The target is the flagellar transcriptional regulator FlhC from a Gammaproteobacteria bacterium.

Target sequence: MNLEETAVLLLLRSQHLDVGTIMDLLDLGDREFREMTTRNSQIHELLEARRQGTLPAIEVEPKQCLACSEWFMPYASERYCSDPCKVAGNIQNV

Starting nanobody, numbered sequentially along the chain: QVQLVESGGGSVQAGGSLRLSCAASGYTYGIFSMAWFRQAPGKGDERVAVIKISSGDTNYADSVKGRFTISQDNAKNTVYLQMNSLKPEDTALYYCASRRFGYGLVSPYNWGQGTQVTVSS

All structures and binding effects described here are computed, not measured.

## Step 1: G104E and L105Y

Problem: In the binder's CDR3, the G104 backbone hydrogen-bonds to target E70, and L105 rests against target L10, L11, W71, F72 and M73. What happens to binding with G104E and L105Y?

Solution: Predicted binding deteriorates sharply, and no reliable pose emerges. Glutamate may repel target E70, or tyrosine may crowd the hydrophobic patch. The starting design remains the parent sequence.

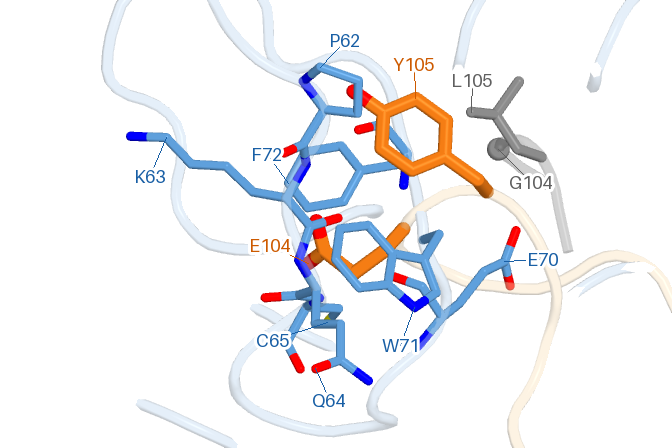
G104E and L105Y near target E70, W71 and F72, with old side chains gray, new ones orange and target residues blue. The close-ups each come from a single predicted structure, whose polar contacts are dashed; only those that persist from model to model count as bonds in the text.

## Step 2: F32I

Problem: Binder F32, in CDR1, leans on target L26. Would F32I make the complex more or less stable?

Solution: Less stable, by prediction, so the parent stays. Isoleucine only grazes target E4 and L26, and binder K52 and R99 each lose a hydrogen bond to the target backbone. The broad ring probably helps seat its neighbors.

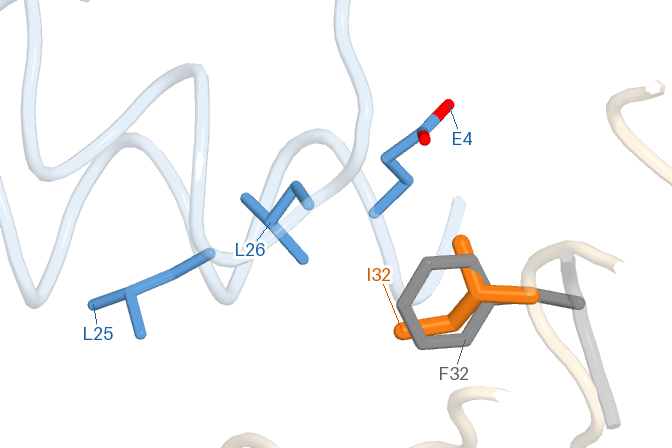
F32I beside target E4, L25 and L26.

## Step 3: K52Y

Problem: Binder K52, in CDR2, forms salt bridges with target E4 and E32 and hydrogen-bonds to the backbone of L26 and D27. After K52Y, does the binder bind more or less avidly?

Solution: Far less avidly, the model suggests, and the substitution is dropped. No dependable pose is found. Tyrosine probably fails to replace a positive charge between two glutamates.

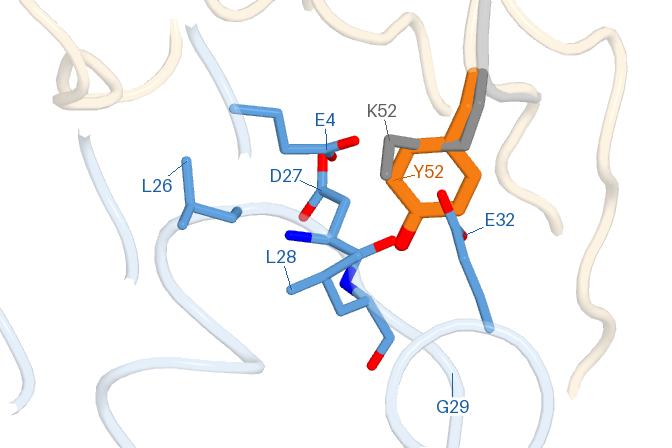
K52Y among target E4, L26, D27 and E32.

## Step 4: K52L

Problem: Imagine that K52L alone replaces that same lysine, which also lies against target D27. How would affinity compare with the parent's?

Solution: Predicted affinity is lower, with an uncertain pose, and lysine stays. Leucine preserves hydrocarbon bulk but offers neither charge nor a side-chain hydrogen bond, which this acidic site appears to need.

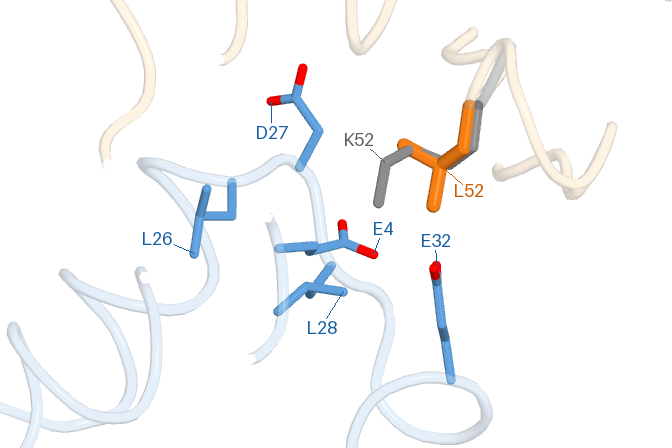
K52L among target E4, L26, D27 and E32.

## Step 5: G104A and L105P

Problem: Binder G104 contacts target E70, while L105 fills the hydrophobic patch and pairs its backbone with target W71. True or false: G104A with L105P would outperform the parent?

Solution: False, it is predicted to underperform and is set aside. The model cannot place it reliably. Proline lacks a backbone NH and may disturb the pairing, though alanine could also restrict the loop.

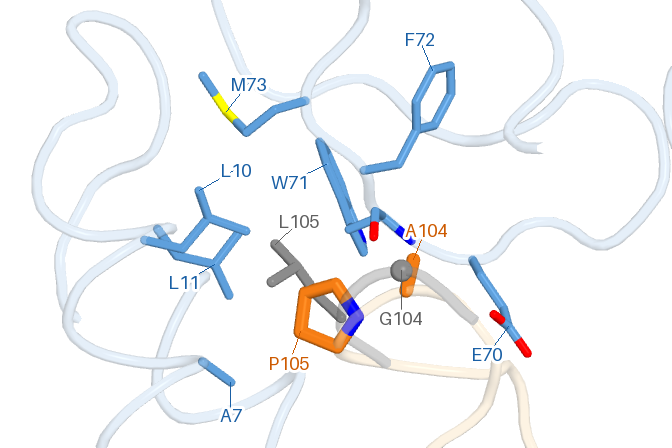
G104A and L105P near target L10, L11, E70 and W71.

## Step 6: D57N and Y103L

Problem: Binder D57, in CDR2, forms a salt bridge with target R31 but sits near the like-charged E32. The backbone of Y103, in CDR3, hydrogen-bonds to target E70. Is D57N with Y103L affinity-enhancing, affinity-reducing or neutral?

Solution: Neutral, as computed, so the parent stands. N57 only brushes target R31 and E32, perhaps giving up attraction and repulsion together. L103 keeps the backbone bond, which needs no particular side chain.

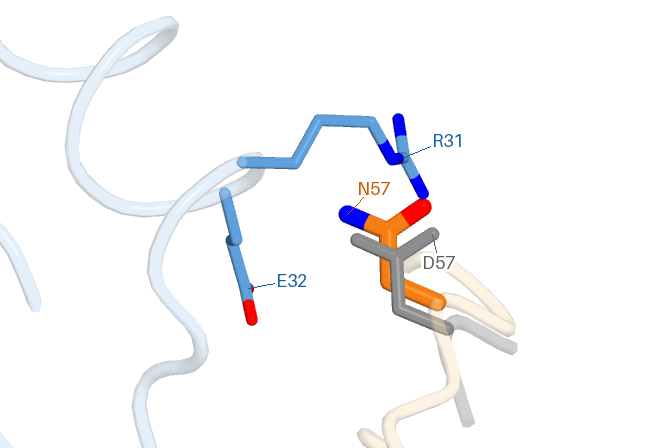
D57N beside target R31 and E32.

## Step 7: F32M and F101Y

Problem: Binder F32 touches target L26, and F101, in CDR3, lies against target L3 and E4. What happens to binding with F32M and F101Y?

Solution: Predicted binding falls steeply, without a trustworthy pose, and both are discarded. Losing the ring at 32 may hurt, as with isoleucine, but the added hydroxyl at 101 could also be responsible.

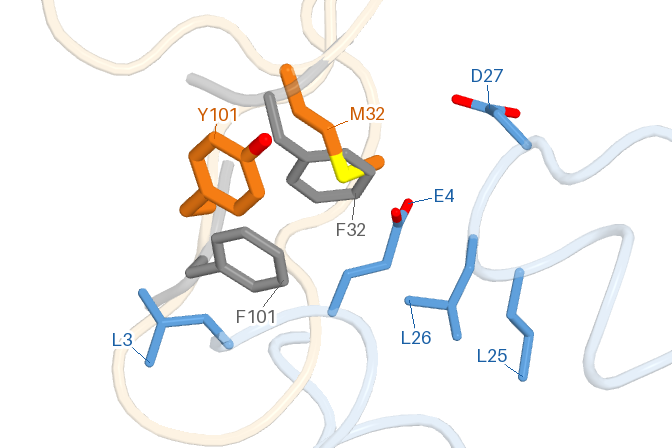
F32M and F101Y near target L3, E4 and L26.

## Step 8: V106T

Problem: Binder V106, in CDR3, nestles against target L26 and W71 and pairs its backbone with W71. Would V106T make the complex more or less stable?

Solution: More stable, by prediction, and this becomes the parent sequence. Threonine keeps those contacts, touches target L25 and hydrogen-bonds to its backbone. A hydroxyl on a valine-like shape probably satisfies a polar group without disturbing the packing. Binder R100 gains a salt bridge to target E70 and S107 touches it, while the R47 bridge to target D24 and the G104 bond to E70 disappear.

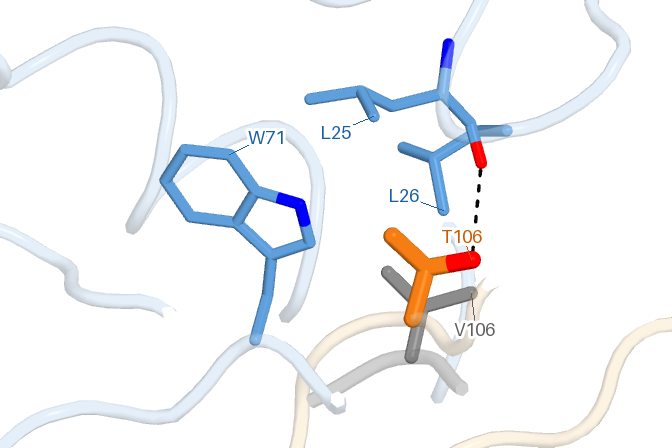
V106T beside target L25, L26 and W71.

## Step 9: M34I and L105I

Problem: Binder M34, in CDR1, has no consistent target contact, while L105 now touches target A7, L10, L11, W71, F72 and M73. After M34I and L105I, does the binder bind more or less avidly?

Solution: More avidly, the model suggests, and both are carried forward. I34 stays out of contact, while I105 trades target A7 and L10 for L25 and P62. Binder F32 gains target L3 and E4, although K52 loses its bonds to E4 and L26. Isoleucine may fit the hydrophobic patch better, but an indirect effect of I34 is also possible.

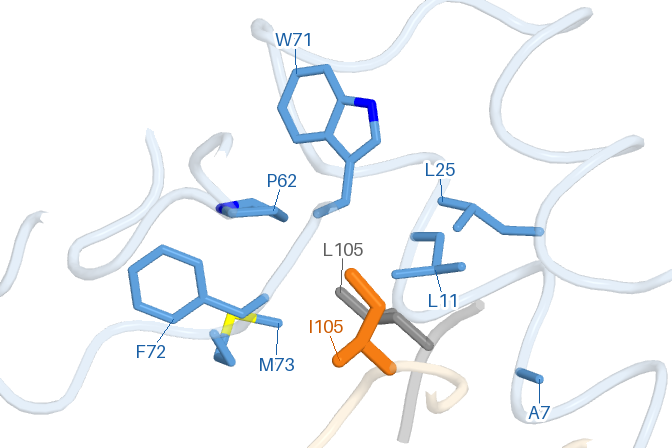
L105I among target L11, L25, P62, W71 and F72.

## Step 10: S33N and K52Y

Problem: Binder S33, in CDR1, hydrogen-bonds to target D27, and K52 still bonds to the D27 backbone and forms a salt bridge with target E32. How would a version with S33N and K52Y compare in affinity?

Solution: Predicted affinity is much lower, the pose is unresolved, and the parent is kept. K52Y was already damaging alone, so this says little about asparagine.

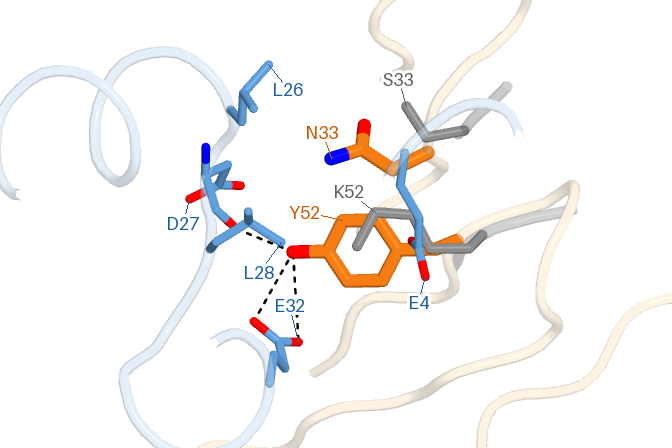
S33N and K52Y near target E4, D27 and E32.

## Step 11: K52T

Problem: Binder K52 lies against target E4 and D27 and pairs with E32. True or false: K52T would outperform the parent?

Solution: False, it is predicted to underperform badly and is not adopted. No convincing pose appears. Threonine is polar, but probably too short, as well as uncharged, to do lysine's work.

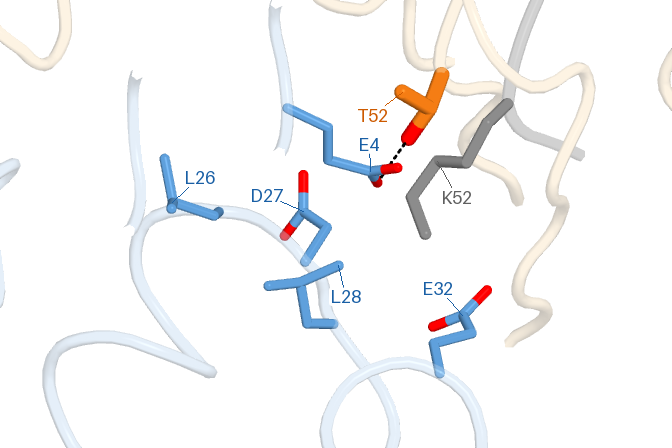
K52T among target E4, D27 and E32.

## Step 12: V50H and Y109N

Problem: Binder V50, in CDR2, and Y109, in CDR3, both press against target D27, and the tyrosine hydrogen-bonds to it. Is V50H with Y109N affinity-enhancing, affinity-reducing or neutral?

Solution: Strongly affinity-reducing, as computed, with no settled pose, so neither is kept. Histidine may crowd target D27, or the shorter asparagine may fail to reach it.

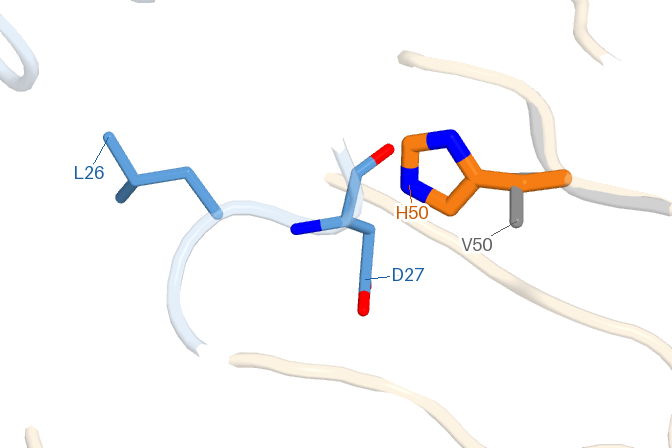
V50H beside target L26 and D27.

## Step 13: K52R and T106L

Problem: Binder K52 engages target D27 and E32, and T106 hydrogen-bonds to the backbone of target L25. What happens to binding with K52R and T106L?

Solution: Predicted binding deteriorates greatly, the pose is uncertain, and the parent stays. Arginine keeps the charge but has a bulkier tip, while leucine adds bulk and removes the hydroxyl. Either could explain the loss.

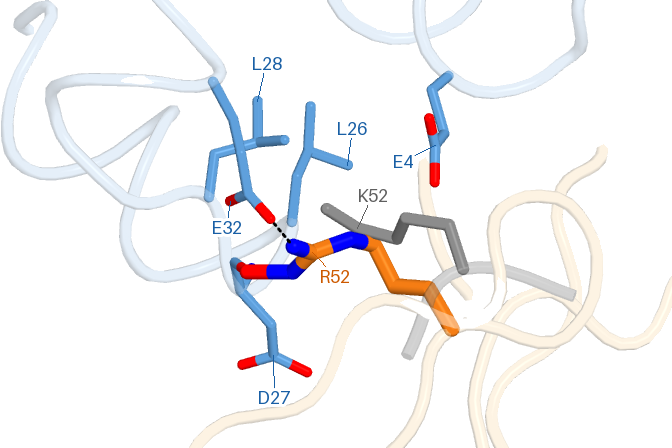
K52R among target E4, D27 and E32.

## Step 14: S33Q

Problem: Binder S33 sits close against target D27 and hydrogen-bonds to it. Would S33Q make the complex more or less stable?

Solution: Much less stable, by prediction, and serine is retained. The variant cannot be placed with confidence. Glutamine can also donate hydrogen bonds, so its greater size is the likely difficulty.

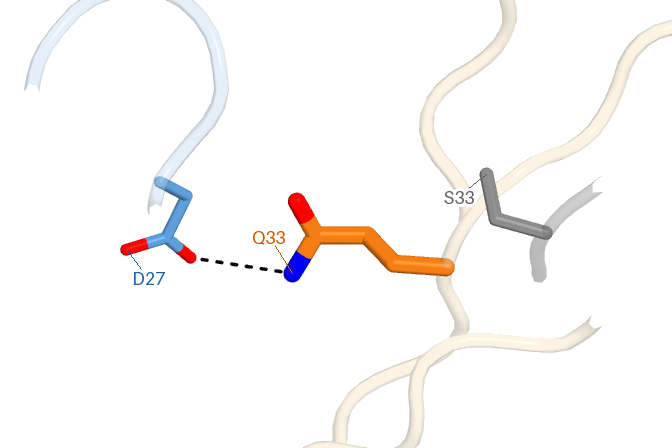
S33Q beside target D27.

## Step 15: F32P and S33N

Problem: Binder F32 now covers target L3, E4 and L26, next to the bond from S33 to target D27. After F32P and S33N, does the binder bind more or less avidly?

Solution: Far less avidly, the model suggests, with no reliable pose, and the pair is dropped. Proline removes the aromatic ring and may distort CDR1, while asparagine may crowd target D27.

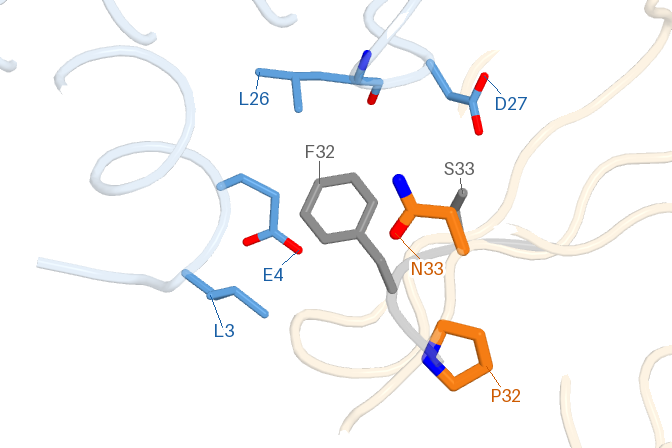
F32P and S33N near target L3, E4, L26 and D27.

## Step 16: S33L and V50T

Problem: Binder S33 and V50 both touch target D27, the serine through a hydrogen bond. How would a version with S33L and V50T compare in affinity?

Solution: Predicted affinity is far lower, no clear pose is found, and the parent stands. Leucine is larger than serine and cannot supply its bond, a plausible cause, though V50T may contribute.

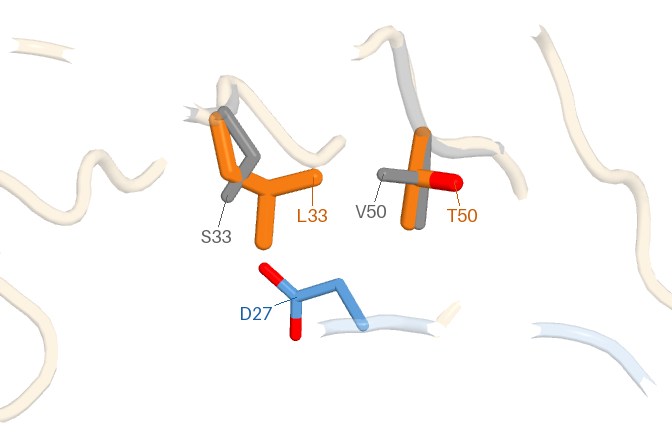
S33L and V50T beside target D27.

## Step 17: T28I and Y103H

Problem: Binder T28, in CDR1, has no lasting target contact, and Y103 now only skims target M73. True or false: T28I with Y103H would outperform the parent?

Solution: True, it is predicted to outperform it and becomes the parent. H103 hydrogen-bonds to target E70 and rests against C81, while I28 stays clear of the target. Binder K52 regains its bonds to target E4 and L26, and F32 loses L3 and E4. Histidine's compact polar ring plausibly suits the glutamate, but its effect is not separated from that of T28I.

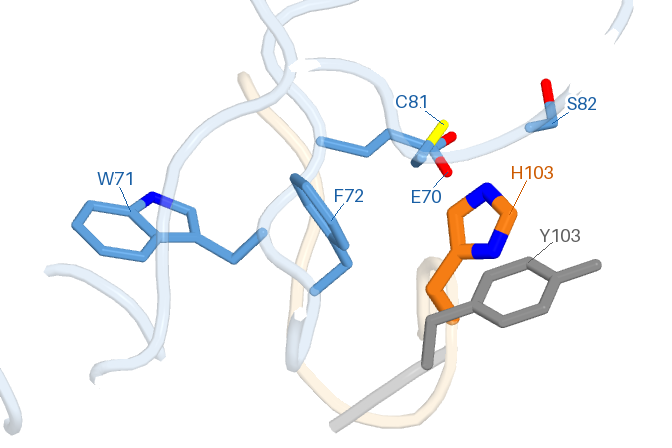
Y103H near target E70, W71 and C81.

## Step 18: R99W and G104T

Problem: In CDR3, binder R99 forms a salt bridge with target D27 and hydrogen-bonds to the backbone of D24 and L25. Binder G104 just grazes target L10. Is R99W with G104T affinity-enhancing, affinity-reducing or neutral?

Solution: Strongly affinity-reducing, as computed, and neither is kept. No dependable pose emerges. Tryptophan probably dismantles arginine's polar network, and threonine may strain the loop at the glycine.

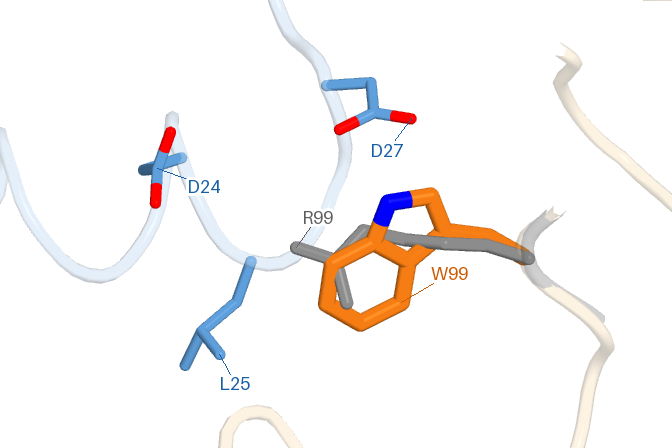
R99W beside target D24, L25 and D27.

## What the target wants

The best design is the one from step 17, carrying T28I, M34I, Y103H, L105I and V106T. It is predicted to bind far better than the start, with moderate confidence in the modelled interface.

Final sequence: QVQLVESGGGSVQAGGSLRLSCAASGYIYGIFSIAWFRQAPGKGDERVAVIKISSGDTNYADSVKGRFTISQDNAKNTVYLQMNSLKPEDTALYYCASRRFGHGITSPYNWGQGTQVTVSS

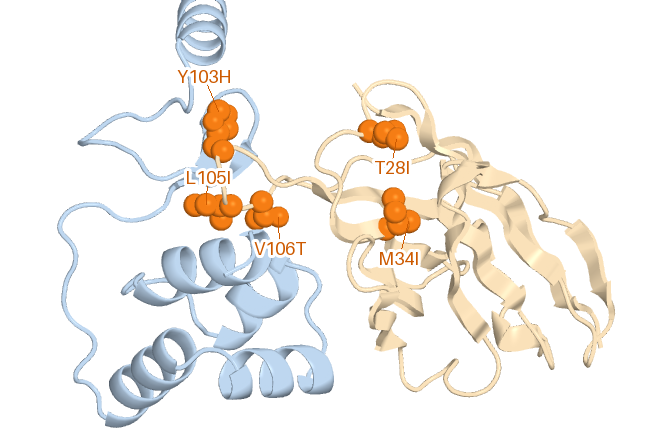
The final complex, with the target pale blue, the binder pale orange and side chains that differ from the start as orange spheres.

The predictions favor a close, positively charged setting for target D27 and its acidic neighbors. Binder S33 and Y109 hydrogen-bond to D27, R47 and R99 form salt bridges with it, V50 lies against it, and K52 holds its backbone while reaching target E4 and E32. Single substitutions support lysine at 52 and a small serine at 33 most directly.

Along the target strand from S69 to F72, the predictions favor a CDR3 with branched, hydrophobic isoleucine at 105 and threonine at 106, which bonds to the backbones of target L25 and W71. Binder R100 and H103 supply polar partners for target E70. Phenylalanines at binder 32 and 101 cover target L26, L3 and E4.

The predictions argue against uncharged residues at binder 52, larger ones at 33 and losing the ring at 32. Replacing V50, R99, G104 or Y109, or putting tyrosine or proline at 105, also looks risky, although those changes were tested only in pairs.